Designing a minibinder against a MoaD/ThiS family protein

The target, a MoaD/ThiS family protein from an Aerophobetes bacterium: MPEVLVKFYAGLKEKIGKSEVAVKANNPKEAIDALKYKLGDNFSRWVLGKDGLIKDHYVFLVNEQIVNKENLNTKKLKEGDILHIFPPIAGG

The starting binder, 89 residues long: EFEILKKPKLSIKEALDFIEELEEEFEEEVQDLITSAIIFIAASKNGKDLKGLKFTAKELKEAVEKLIEKYKDEEEQKEVLEEILEILN

Folding the sequences together gives this model.
Amino acid sequence: MPEVLVKFYAGLKEKIGKSEVAVKANNPKEAIDALKYKLGDNFSRWVLGKDGLIKDHYVFLVNEQIVNKENLNTKKLKEGDILHIFPPIAGG
Amino acid sequence: EFEILKKPKLSIKEALDFIEELEEEFEEEVQDLITSAIIFIAASKNGKDLKGLKFTAKELKEAVEKLIEKYKDEEEQKEVLEEILEILN
Repeated sequence: MPEVLVKFYAGLKEKIGKSEVAVKANNPKEAIDALKYKLGDNFSRWVLGKDGLIKDHYVFLVNEQIVNKENLNTKKLKEGDILHIFPPIAGG
Repeated sequence: EFEILKKPKLSIKEALDFIEELEEEFEEEVQDLITSAIIFIAASKNGKDLKGLKFTAKELKEAVEKLIEKYKDEEEQKEVLEEILEILN
């Protein structure tokens, strides 16, 4: 499995207490699952809903490409890719 | 300081680098909003598909306007929001 760097932005960075974390994953959905395991509640409580799925209105980029929520399990990751995670905007 | 956002070309990488270099002196909801606005501005200038951003230009402008009113007595918060709104217009 490729190793990718996950970067957290804005208020999410402060809530998690880290600006970046490395995980191994084939797609962004697997990366999110790896983050649940590695970071526990510090990640899950902010990013995931009660259904265990990503909360609405989070924004994801792989390198410079915006990735729709419905494509998180199909977008293929490569070694050295960067997954960028942004929190929702107010009123969103 | 936000002059990089006014350039006719702003790559997604440049936007991400600028976001990482921002000092975190803003209130959290202001930081979240300006960060997302910076990505929107860069994506728009690059003709990127904006569907993944989960908000429209109208929703973004309305959110900025709401925070300007909320932070009207906080000069630093208000000024950054007003600058973002000007660029979005």

The site spans the target's strand residues K7, Y9, H84 and F86, helical residues G11, K13 and K15, and loops around E64 and I89. The binder meets it with its first two helices and a loop around position 53. Nothing here was assayed: all structures and effects on binding are model predictions. Each design is compared with the template, the best sequence so far, and substitutions always refer to the binder.

The I19→T + E28→Q + Q31→S design is predicted to be a worse binder than the starting template. In helix 1, the smaller T19 still touches target Y9 but loses F86. In helix 2, neutral Q28 stays against target G11 without the salt bridge to K15, and S31 hardly reaches target A10. Any of these losses could be responsible.

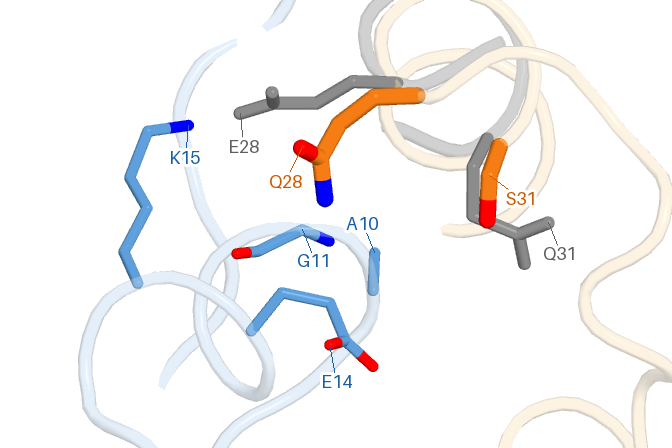
E28→Q and Q31→S near target A10, G11 and K15, with old side chains in gray, new ones in orange and target residues in blue. Here and below, any dashes link polar atoms that lie close in one sampled model; a bond that most other predictions lack is treated as absent in the text.

In terms of predicted binding, E28→I + L33→Q is a large step backward. No reliable pose emerges, so only the old contacts can guide us. Isoleucine cannot replace E28's charge pairing with target K15, and polar glutamine is probably a poorer partner than L33 for target I89.

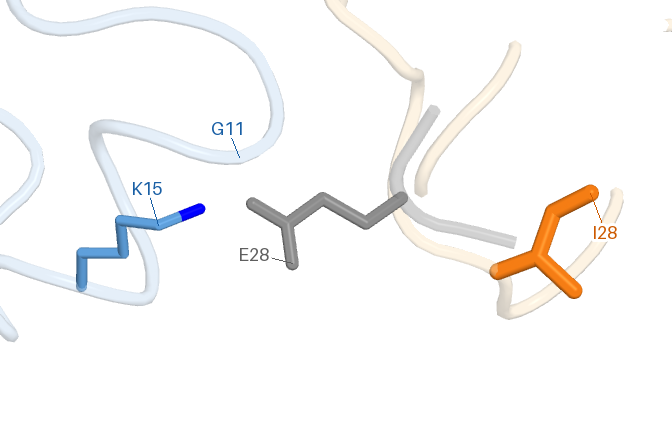
E28→I near target G11 and K15, with the variant superimposed on the template's pose.

If the binder takes on L16→R + T35→F, its engagement with the target will likely be severely impaired. Again the model cannot place it confidently. Both original residues rest on target F86, with L16 also touching Y9 and H84. Adding a charge and a bulky ring may overload this aromatic patch.

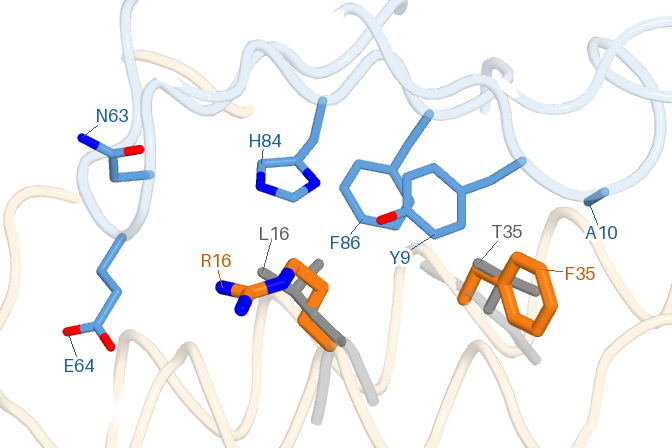
L16→R and T35→F near target Y9, H84 and F86.

Taken together, P8→K + I12→A + G52→D appear in the model to disfavor binding. Position 8 makes no lasting contact either way, and A12 still meets target E64. In the loop, D52 touches and hydrogen-bonds to target N68, replacing a bond from glycine's backbone, while binder L16 loses target Y9. Less packing surface or the loss of glycine's flexibility could explain the cost.

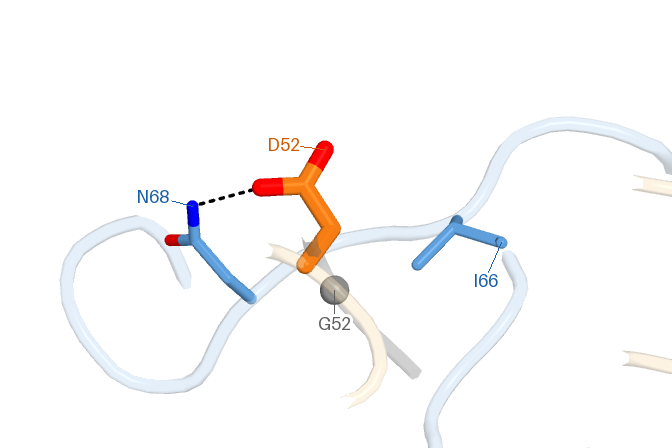
G52→D beside target I66 and N68.

Grafting L16→M + E24→N + E28→P onto the template is predicted to loosen its grip. M16 trades target Y9 for L61 while keeping H84 and F86. The other substitutions remove the salt bridges to target K13 and K15, leaving N24 against target E14 and P28 just grazing it. Proline may also disturb helix 2.

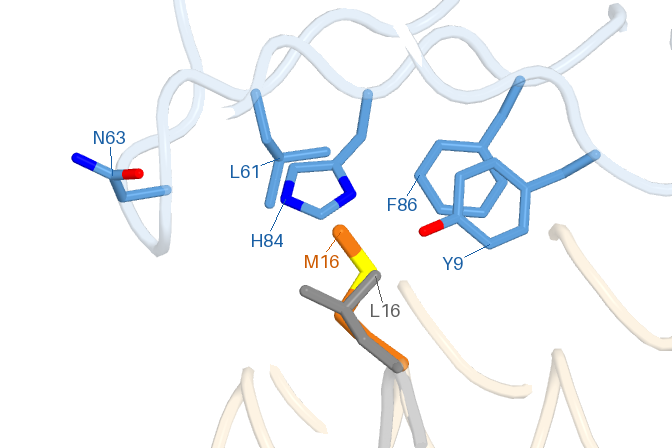
L16→M among target Y9, L61, H84 and F86.

The I12→L + L16→Y + L53→N design is expected to bind about as well as the template. L12 adds a backbone hydrogen bond to target E64, and Y16 reaches target L61 while keeping leucine's partners. N53, however, gives up the hydrophobic contacts with target V59 and I66. Elsewhere, binder L50 takes up target I66, while binder E20 loses its hydrogen bond to target Y9. Gains and losses may cancel, so the template stays.

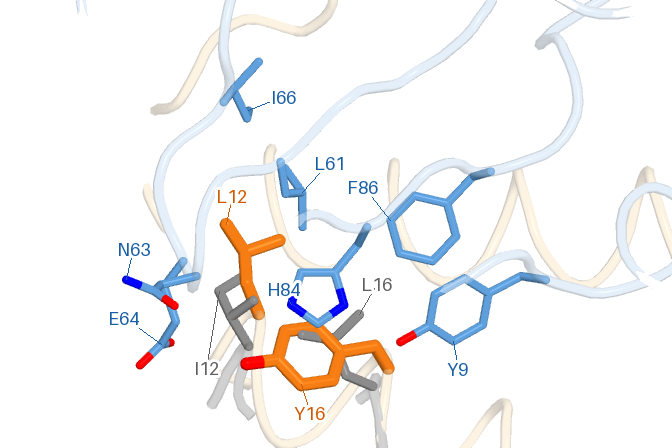
L16→Y and I12→L near target Y9, L61, E64 and F86.

For predicted binding, V30→Y + T35→Y + I39→V is a major setback, with no dependable pose. V30 had no regular target contact, whereas T35 and I39 both lay against target F86. This design, like the one with F35, puts a ring at position 35, suggesting limited room there, although neither isolates that substitution.

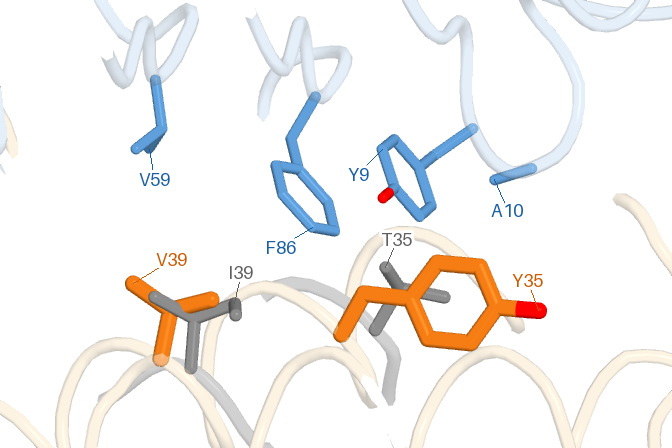
T35→Y and I39→V near target Y9, V59 and F86.

With D32→N + K54→G, engagement with the target is expected to be enhanced. N32 keeps aspartate's hydrogen bond to the target's G11 backbone and its contact with P87, so that bond evidently needs no charge. G54 nearly loses touch with target H57, and binder E24 loses its salt bridge to target K13. These contacts do not explain the gain. The design becomes the template.

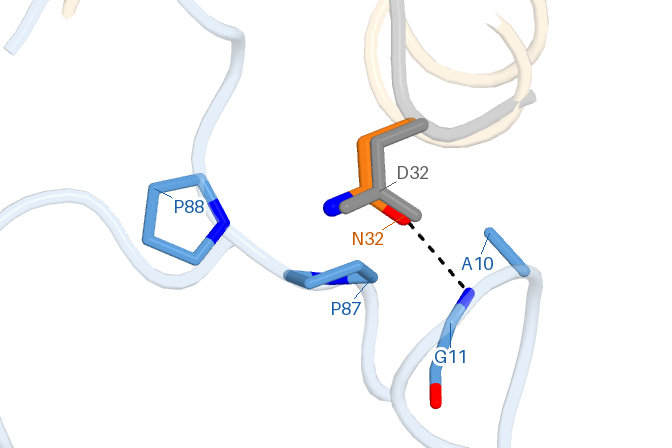
D32→N beside target G11 and P87.

As a pair, E28→L + S36→Y are computed to disfavor binding strongly. S36 only brushed target P87 and I89, whereas Y36 lies against target V59 and F86 through I89, with hydrogen bonds to the backbone. But L28 forfeits the salt bridge to target K15, and binder N32 loses target P87. The ring may disturb the fit of helix 2; more contacts need not mean a better design.

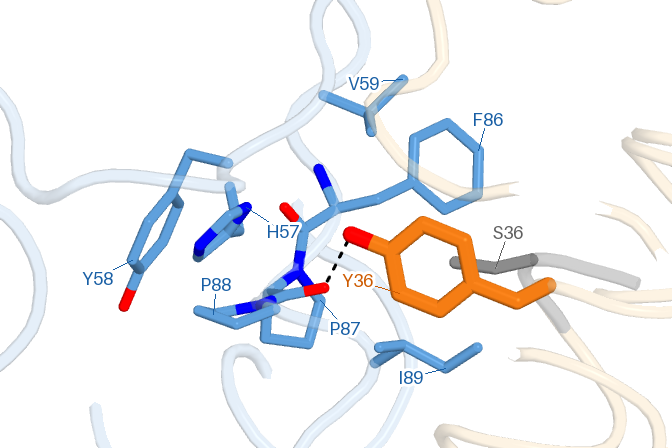
S36→Y among target V59, F86, P87, P88 and I89.

Adding K13→F + E23→D + S36→E to the template greatly weakens its predicted grip. F13 still rests on target E64, but without lysine's complementary charge. In the loop after helix 1, the shorter D23 loses the salt bridge that E23 made to target K13. E36 sets an acid against hydrophobic target I89, probably a poor match.

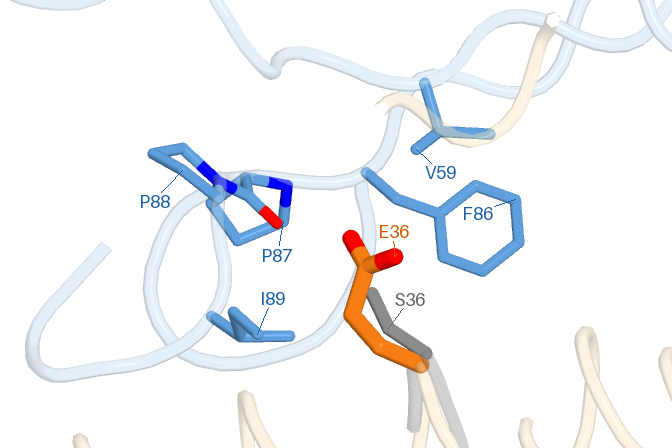
S36→E near target F86, P87 and I89.

The E20→L + F55→L design is modelled as a far worse binder than the template. E20 made a salt bridge to target K7 and a hydrogen bond to Y9; leucine can do neither and merely leans on Y9. L55 retains phenylalanine's contact with target I89, so the lost polar bonds are the more evident suspect.

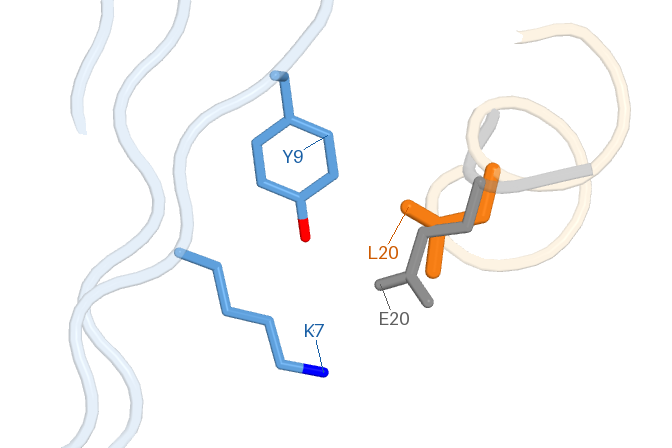
E20→L beside target K7 and Y9.

In predicted binding, E20→R + F55→L is a step backward from the template. R20 brings a positive charge close to target K7, but touches Y9, hydrogen-bonds to the target's F8 backbone and forms a salt bridge with the target's own E20. L55 again meets target I89. Since both designs share L55, the milder loss here suggests that arginine suits this polar spot better than leucine.

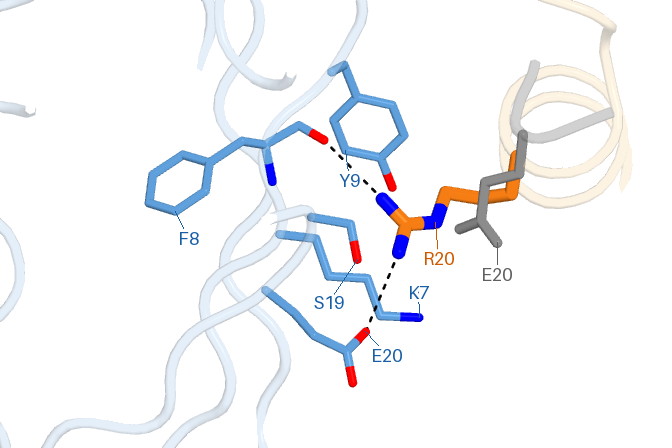
E20→R near target K7, F8, Y9 and E20.

Should the binder acquire I19→L + E28→V, its engagement will likely be impaired. L19 still meets target Y9, although binder L16 loses that contact and binder E20 its hydrogen bond there. V28 scarcely reaches target G11 and E14 and cannot pair with K15. Every replacement of E28 has accompanied a predicted loss, always alongside other substitutions.

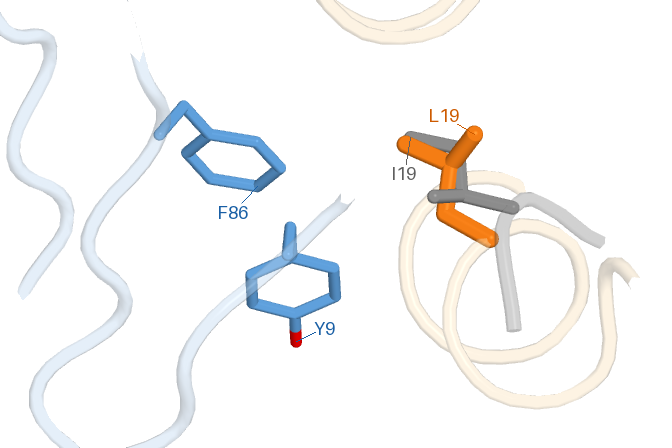
I19→L beside target Y9 and F86.

In combination, K48→Q + G54→H appear in the model to favor binding. K48 had no consistent partner, but Q48 hydrogen-bonds to the target backbone at E64 and I66 and rests against Q65. H54 restores contact with target H57 and bonds to the Y58 backbone. Binder K51 also gains a salt bridge to target E70. These polar links plausibly fasten the binder's loop, and the design becomes the template.

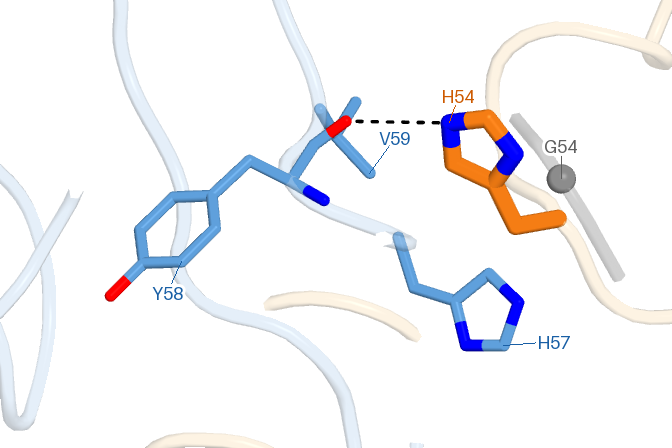
G54→H beside target H57, Y58 and V59.

Grafting E1→P + I12→V + S36→G onto the template improves its predicted grip. Position 1 stays clear of the target, V12 touches target E64 without I12's backbone hydrogen bond, and G36 only skims target I89. The contacts offer no clear cause, though the results with Y36 and E36 also fit a preference for a small residue here. All three substitutions carry forward.

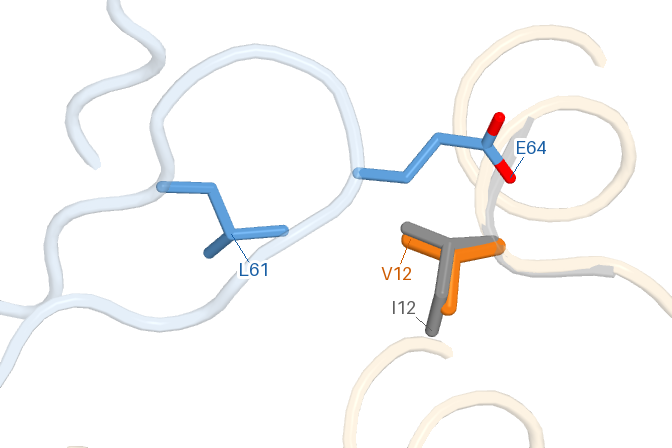
I12→V near target L61 and E64.

The Q48→M + L53→Q + K66→Y design is predicted to bind far worse than the template. M48 touches target I66 but cannot make glutamine's hydrogen bonds. Q53 exchanges contact with I66 for a bond to the target's Y58 backbone, and binder position 66, in helix 3, stays off the interface. Binder K13 and G52 also lose backbone bonds to target E64 and N68. Since an earlier design tolerated polar N53, losing Q48 may matter more, though this is not isolated.

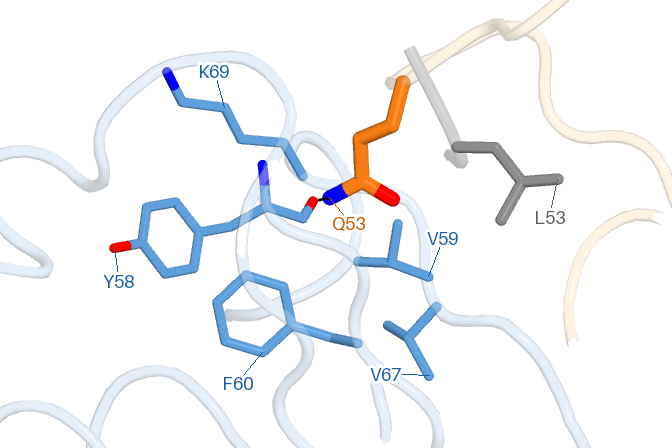
L53→Q near target Y58, V59 and V67, with the template superimposed on the new pose.

The best design therefore carries E1→P + I12→V + D32→N + S36→G + K48→Q + G54→H. It has a confidently modelled interface and is predicted to bind far better than the starting binder.

Its sequence is: PFEILKKPKLSVKEALDFIEELEEEFEEEVQNLITGAIIFIAASKNGQDLKGLHFTAKELKEAVEKLIEKYKDEEEQKEVLEEILEILN

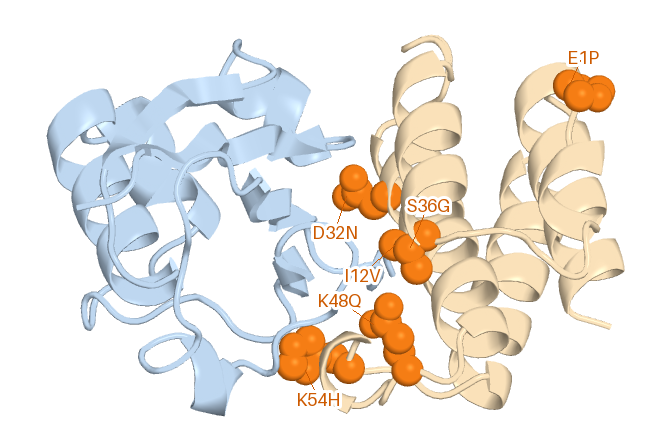
The final complex, with the target in pale blue, the binder in pale orange and side chains that differ from the start as orange spheres.

For this target, the predictions favor a compact, largely hydrophobic center: binder L16, I19, T35 and I39 over target Y9, H84 and F86, with L33 and F55 against target I89. Around it they favor acids at binder positions 20 and 28, facing target K7 and K15, and neutral hydrogen-bonding side chains, N32, Q48 and H54, that reach the target backbone. Small residues seem to suit binder positions 36 and 52. The predictions argue against rings at 35 or 36, charge at 16 or 36, and hydrophobic replacements at 20, 28 or 48. Because every design combines substitutions, these preferences at individual positions remain inferences.